A binder for this site on a ricin B-like lectin from Hexamita inflata faced a mixed chemical problem. Exposed aromatic rings lay between a group of lysines and a group of acidic side chains, so one small protein had to meet greasy, positive and negative surfaces at once. All structures and binding effects described here were computed, and would need experiments to confirm them.

The target sequence was: MFRIIHTKSGLCLKPLSHDLNSKFALFEVTGSDDELYSTNDTHFIHERSKLVVSVNKMKELELHGFKKYNPKQKWTVEGDYIVNSFFDENIQENMVVCANGGNEQEKFRIQQC

The starting design, an 84-residue minibinder, was: MRVRIKFTAEIEVDGEEFFLIISTIIRLPERPSGRIDRRSPRFRRSLAALRARFLAEVARARALLPPSARITIHGRGTARRLRQ

Computed backbone of the complex, before any changes:
Amino acid sequence: MFRIIHTKSGLCLKPLSHDLNSKFALFEVTGSDDELYSTNDTHFIHERSKLVVSVNKMKELELHGFKKYNPKQKWTVEGDYIVNSFFDENIQENMVVCANGGNEQEKFRIQQC
Amino acid sequence: MRVRIKFTAEIEVDGEEFFLIISTIIRLPERPSGRIDRRSPRFRRSLAALRARFLAEVARARALLPPSARITIHGRGTARRLRQ
């Protein structure tokens, strides 16, 4: 299990609620299990809800139900960037995906627990 | 260097999502910058050929799908350097 940490701020990626289509935000690490994820190699499974990190048509991060073949829910960690397989764009600090700009604000890391 | 070129369309039919994805991997000479040479003739030809093939597949899908189907083309294409 792991947290997804915004490198510059040290804040963790967490859904606002445990419901379908919940948006995400960055929060202080508290140790709560709603900060924790697991992976099946391609998907990030939010442990509390059992939903996955996905993106909507507006490129905003959202919780969605698991769909094995949906590339909007597939992620690759490439160095300091978390890249969406559908858009080929990485997570930004404002909870969207956007083309890589190389900025410190775009850097995320996986924190093993 | 290995480079993946990819085009993607989303198909919505009766609330269900399907994806049309066409990609190819080409080899380009390494550059000191590590960046993809998007002006190279090999890259440009590969991108154009894949785009033409992708649009043909979208047209075929349009012809086979019911009128209610919505097809959204992400037609800019992407190119990414692959890890060795």

In the starting model, the binder's Thr8, Phe19 and His74 surrounded the target's Phe86. The binder's Glu10, Glu12 and Glu17 faced target lysines, while its Lys6, Thr78 and Arg80 met the target's Asp88. Each variant was made from the working design, the best one so far, and compared with it. All mutations were in the binder.

The first variant combined E17T and H74I, and its predicted affinity was severely compromised. No reliable bound arrangement emerged. The binder's Glu17 had formed a hydrogen bond with the target's Asn70 and a salt bridge with Lys72, while His74 had rested against target Phe86 and Phe87. Threonine lacks the charge and isoleucine the flat ring, so either could have contributed.

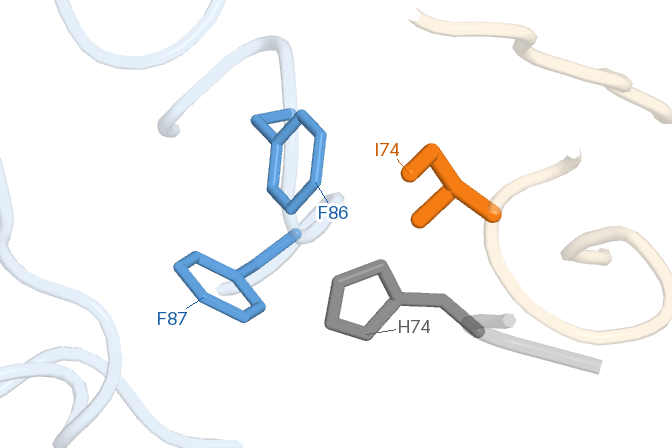
H74I beside the target's Phe86 and Phe87, with the old side chain gray, the new one orange and target residues blue. The close-ups each come from a single predicted structure, whose polar contacts are dashed; the description keeps to bonds found in a majority of the models.

When T8P and R70Q were applied, binding was predicted to strengthen. The binder's Pro8 touched target Phe86, as threonine had. Gln70 made no lasting contact, but it removed a positive charge near the target's Lys57, and relief of that repulsion was a plausible benefit. Meanwhile, binder Thr78 left target Asp88 for Glu89 and the backbone of Phe87, and binder Glu12 lost its salt bridge to Lys57. This became the working design.

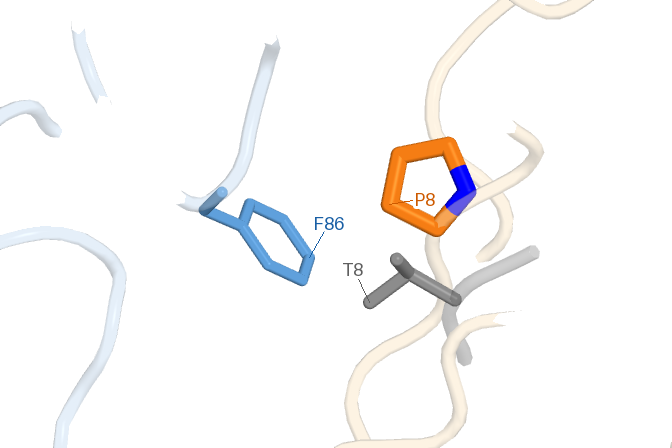
T8P next to the target's Phe86.

The form carrying F19V and T72Q was expected to grip far less tightly, and could not be placed with confidence. The binder's Phe19, on its second strand, had lain against the target's Asn70, Pro71, Lys72 and Phe86, whereas binder Thr72 had only grazed target Lys57. Valine was probably too small to span the surface that the ring had covered.

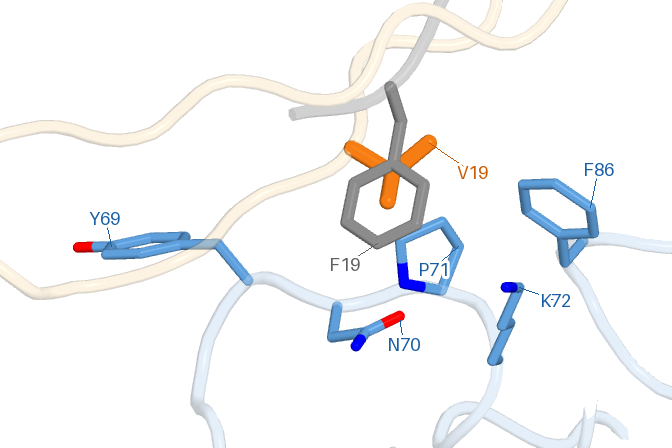
F19V among the target's Tyr69, Asn70, Pro71, Lys72 and Phe86.

Against the working design, a variant with R4K, F19Y and H74I was predicted to bind much more weakly. The binder's Lys4 kept arginine's salt bridge to target Asp88, and Ile74 still met target Phe86 and Phe87, though no longer Lys57. Binder Tyr19 gained a hydrogen bond to target Asn70 but lost touch with Lys72, and binder Glu17 lost its links to both. The added hydroxyl may have displaced a better arrangement.

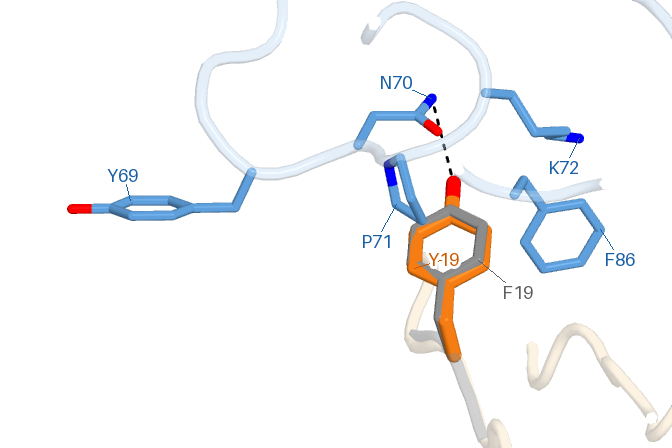
F19Y with the target's Tyr69, Asn70, Pro71, Lys72 and Phe86.

Computed affinity fell sharply with R4E, F19Y and R80Q, and the binding geometry became uncertain. The binder's Arg4 and Arg80 had both paired with target Asp88, and Arg80 also with Glu78. Reversing one charge and neutralizing the other probably left that acidic patch poorly matched, on top of any cost from tyrosine at binder position 19.

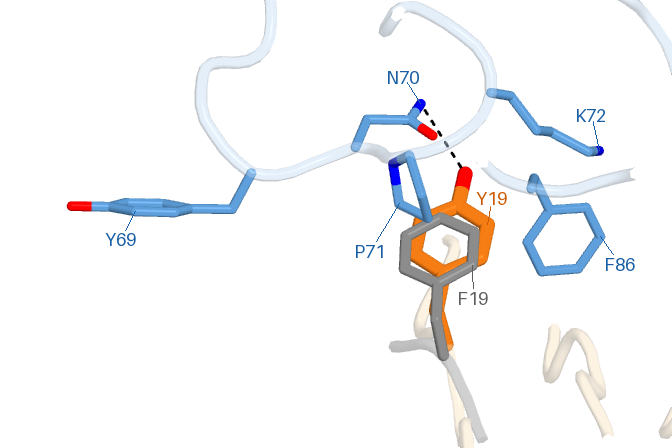
F19Y shown against target residues Tyr69, Asn70, Pro71, Lys72 and Phe86.

With E17R and F19P, the modelled interaction weakened greatly, leaving no dependable complex. Arginine put a positive charge where the binder's Glu17 had paired with target Lys72. Proline removed the ring of binder Phe19 and, having no backbone NH, may also have disturbed the strand.

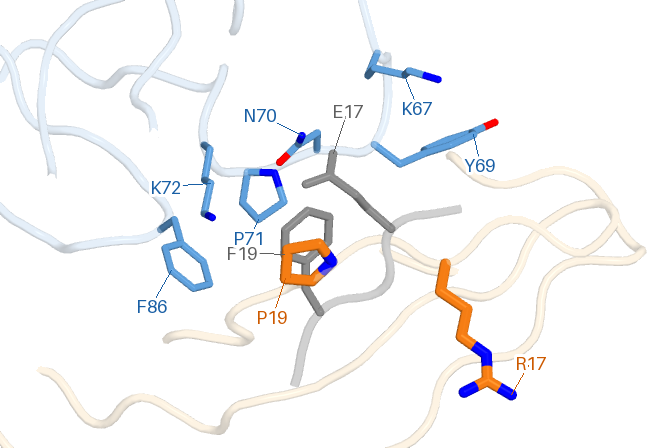
F19P and E17R near the target's Lys67, Tyr69, Asn70, Pro71, Lys72 and Phe86.

The R4I, P8A and F19L form was also predicted to hold the target far more loosely, with no trustworthy placement. Isoleucine could not reproduce binder Arg4's salt bridge to target Asp88. Alanine and leucine changed the two side chains at binder positions 8 and 19 that lay against target Phe86, so the loss could not be assigned to one mutation.

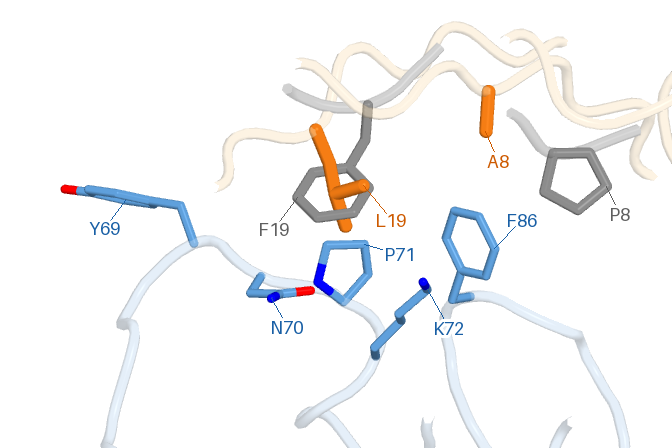
F19L and P8A by the target's Tyr69, Asn70, Pro71, Lys72 and Phe86.

A variant with H74Y and T78S was predicted to bind much more tightly than the working design. The binder's Tyr74 stayed against target Phe86 and Phe87 but no longer touched Lys57, which now formed a salt bridge with binder Glu10 and a hydrogen bond with binder Thr72. Binder Ser78 kept the hydrogen bond to the target's Phe87 backbone while giving up contact with Glu89. A larger ring may have suited the phenylalanines and left the lysine to better partners, although neither mutation was tested alone. Both were carried forward.

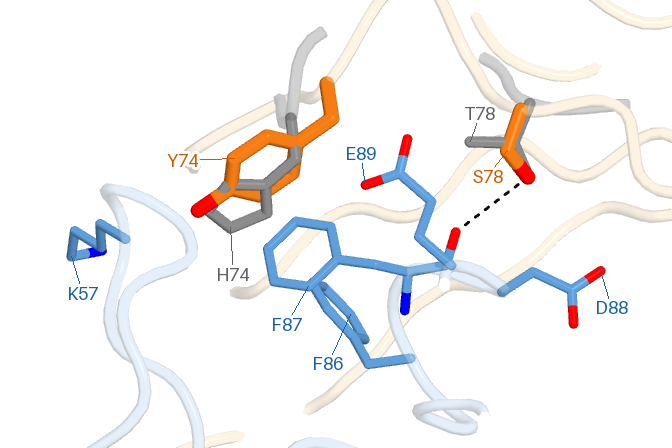
H74Y and T78S with the target's Lys57, Phe86, Phe87, Asp88 and Glu89.

Predicted affinity was badly compromised by K6D and F19L, and no convincing complex was found. The binder's Lys6 had donated a hydrogen bond to the target's Ser85 backbone and lain along Asp88. Aspartate could not donate that bond and would be expected to repel Asp88, while leucine again removed the flat face of binder Phe19.

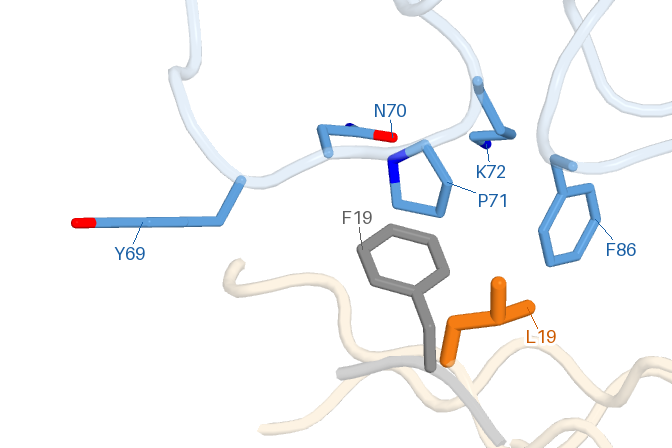
F19L, laid onto the earlier design's pose, with target Tyr69, Asn70, Pro71, Lys72 and Phe86.

When A9D and I21R were introduced, binding was expected to weaken greatly, and the binder's position was left unresolved. Its Ala9 had only brushed target Phe86, while its Ile21 had sat against that ring. Both mutations replaced nonpolar strand residues with charges, which might have disturbed either the hydrophobic contact or the binder's own fold.

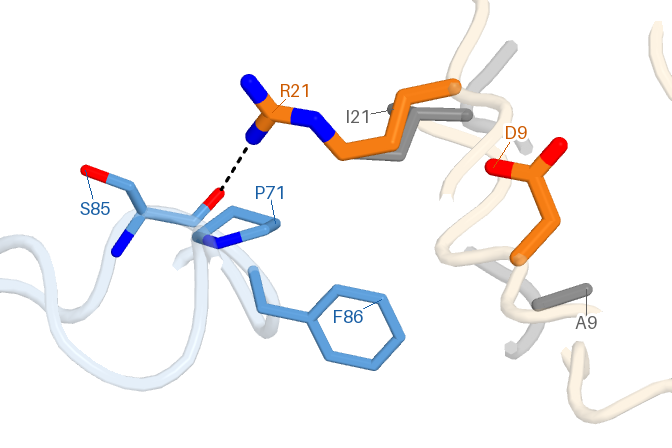
I21R and A9D near the target's Pro71, Ser85 and Phe86.

The form with K6R, P8T and E57A gripped more tightly in the prediction. The binder's Arg6 preserved lysine's contacts with the target's Ser85 backbone and Asp88, and the restored Thr8 still met target Phe86. Binder position 57, in the helix, made no sustained contact before or after. Binder Ser78 and Arg83 picked up contacts with target Glu89 and Gly79, respectively, but these modest changes did not clearly explain the gain. This variant became the working design.

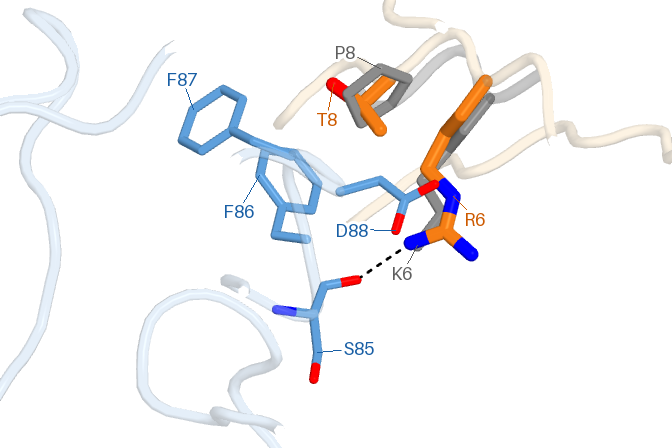
K6R and P8T alongside the target's Ser85, Phe86, Phe87 and Asp88.

Set against it, a variant with T8P and L50A was predicted to bind far more weakly. The binder's Pro8 still touched target Phe86, and its helix position 50 remained outside the interface. Binder Arg80 lay less closely against target Asp88, and binder Arg83 left target Gly79. Proline had appeared in an earlier improvement, so the contacts offered no simple explanation; shrinking Leu50 may have loosened the binder's fold.

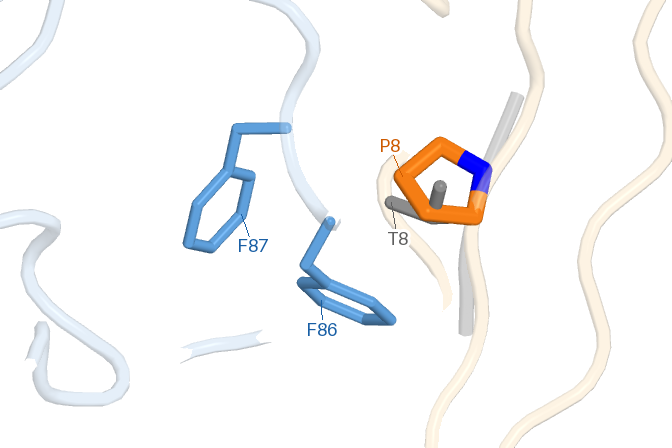
T8P beside the target's Phe86 and Phe87.

For F19H with S78D, computed affinity dropped steeply and no binding mode was well supported. Histidine offered a smaller, more polar ring than binder Phe19 to the target's Pro71 and Phe86. Aspartate at binder position 78 replaced the hydroxyl that had bonded to the target's Phe87 backbone, and brought negative charge toward Glu89.

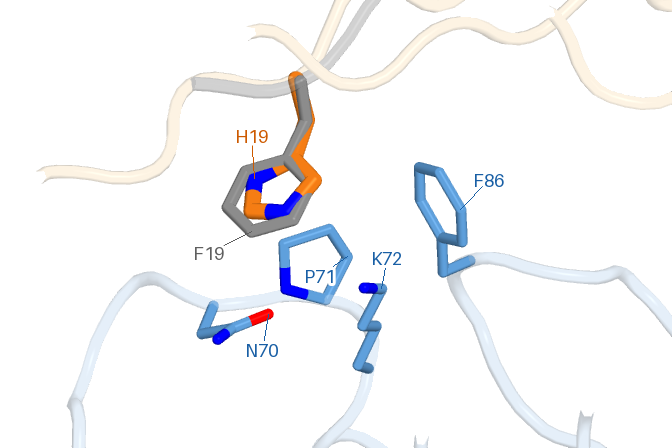
F19H among target residues Asn70, Pro71, Lys72 and Phe86.

Applying R38L and Y74R was predicted to weaken binding greatly. The binder's Arg38 had only skimmed target Ala99, and leucine made no regular contact. Binder Arg74 abandoned target Phe86 and Phe87 and sat near the like charge of Lys57. The binder shifted, gaining salt bridges on the target's acidic side but losing those from its Glu10 to target Lys57 and its Glu17 to target Lys67. Trading an aromatic contact for repulsion was the likelier cause.

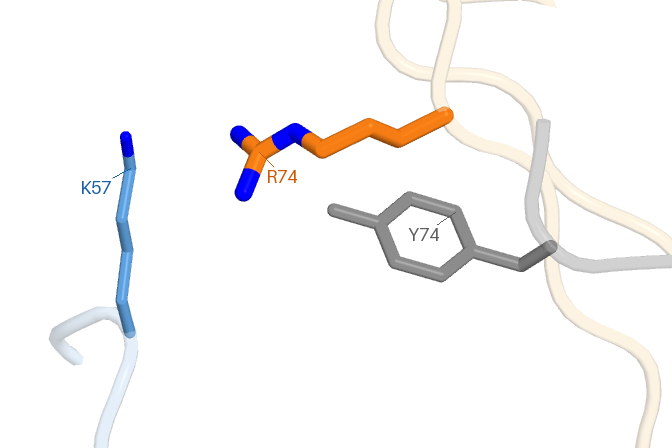
Y74R near the target's Lys57, with the old binder laid onto the new pose.

The R6L and R35Y form was expected to hold on much less tightly. The binder's Leu6 still lay against target Asp88 but lost arginine's hydrogen bond to the Ser85 backbone. Binder Tyr35, in a loop, likewise lost the bond to the target's Gly101 backbone. Binder Ser78 and Glu17 also shed contacts, suggesting that the arginines had helped to seat the wider interface.

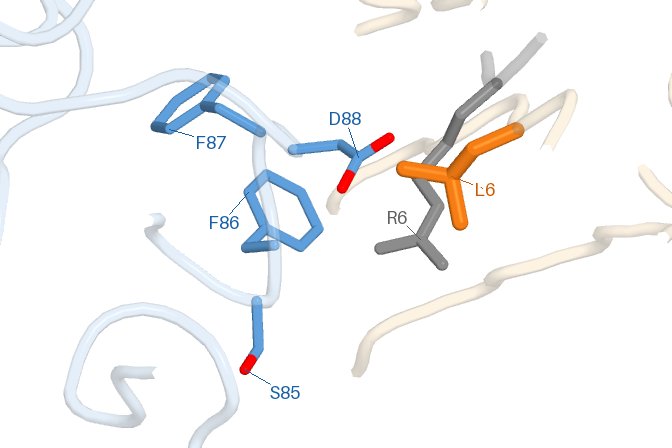
R6L with the target's Ser85, Phe86, Phe87 and Asp88.

Compared with the working design, a variant with R4S and R6W was predicted to bind far more weakly, and its placement was unreliable. Both binder arginines had faced target Asp88, with Arg6 also bonding to the Ser85 backbone. Neither a short serine nor a bulky tryptophan supplied positive charge, which probably mattered beside this acid.

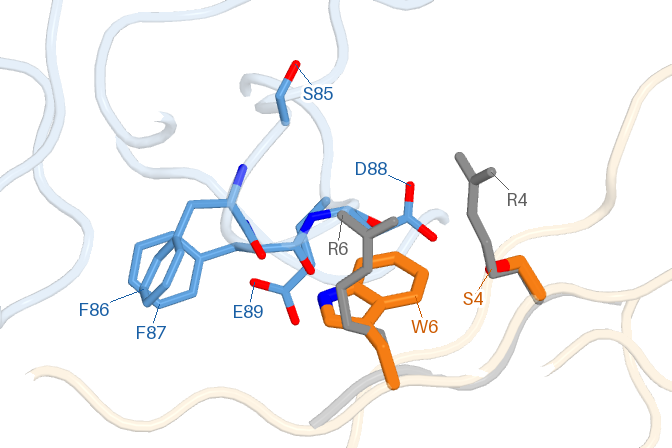
R6W and R4S, laid onto the earlier design's pose, with target Ser85, Phe86, Phe87, Asp88 and Glu89.

Predicted affinity was heavily reduced by E10D, R35V and S78E. The binder's Asp10 kept the salt bridges to target Lys57 and Lys72 but no longer lay along Lys72. Binder Val35 lost the hydrogen bond to target Gly101. Binder Glu78 lost the bond to the target's Phe87 backbone and approached the like charge of Glu89, so repulsion may have added to the cost.

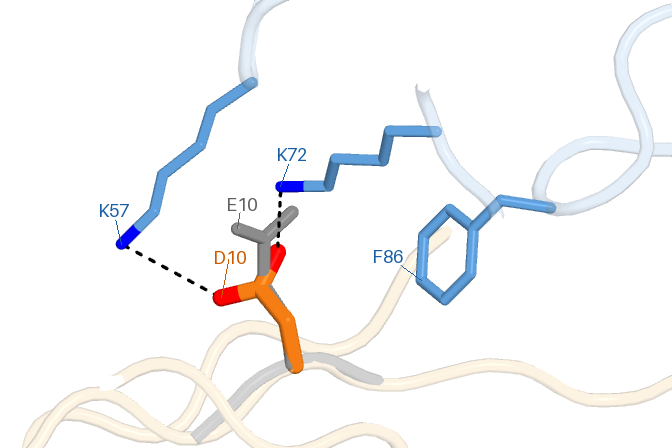
E10D with the target's Lys57, Lys72 and Phe86.

With T8F and E10D, the modelled binding weakened greatly. The binder's Phe8 reached target Phe87 as well as Phe86, and Asp10 retained glutamate's contacts with target Lys57 and Lys72. Yet binder Glu17 lost its salt bridge to target Lys67, and binder Ser78 left target Glu89. The contacts did not fully explain so large a drop, though a bulkier ring or shorter acid may have strained the fit.

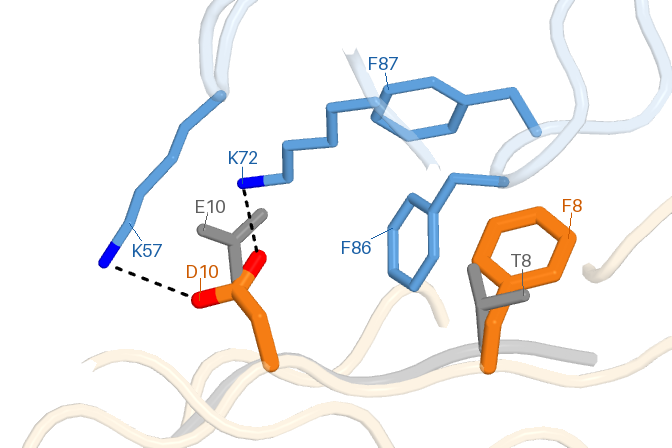
T8F and E10D beside the target's Lys57, Lys72, Phe86 and Phe87.

The best design overall was therefore the one produced by K6R, P8T and E57A. It differed from the start by K6R, E57A, R70Q, H74Y and T78S, and was predicted to bind far more tightly, with a confidently modelled interface.

Its sequence was: MRVRIRFTAEIEVDGEEFFLIISTIIRLPERPSGRIDRRSPRFRRSLAALRARFLAAVARARALLPPSAQITIYGRGSARRLRQ

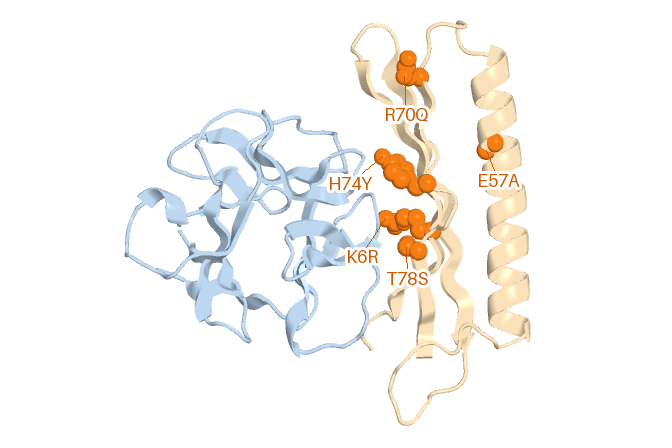
The whole final complex, with the target pale blue, the binder pale orange and side chains that differ from the start as orange spheres.

Taken together, the predictions favored a hydrophobic center over the target's Pro71, Phe86 and Phe87, built from binder Phe19, Ile21 and Tyr74 with a compact residue at position 8. Every variant that replaced Phe19 fared much worse. Because mutations always came in groups, however, this and the other preferences remained inferences.

Around that center, the predictions favored complementary charge. Binder Glu10 and Glu17 served the target's Lys57, Lys67 and Lys72, with a neutral residue at binder position 70. Arginines at binder positions 4, 6 and 80 faced the acidic side formed by target Asp88 and Glu78, while binder Arg6, Arg35 and Ser78 made hydrogen bonds to the target backbone. The models argued against positive charge near target Lys57, acids near target Asp88 or Glu89, charged replacements in the hydrophobic center, and side chains that gave up those backbone bonds.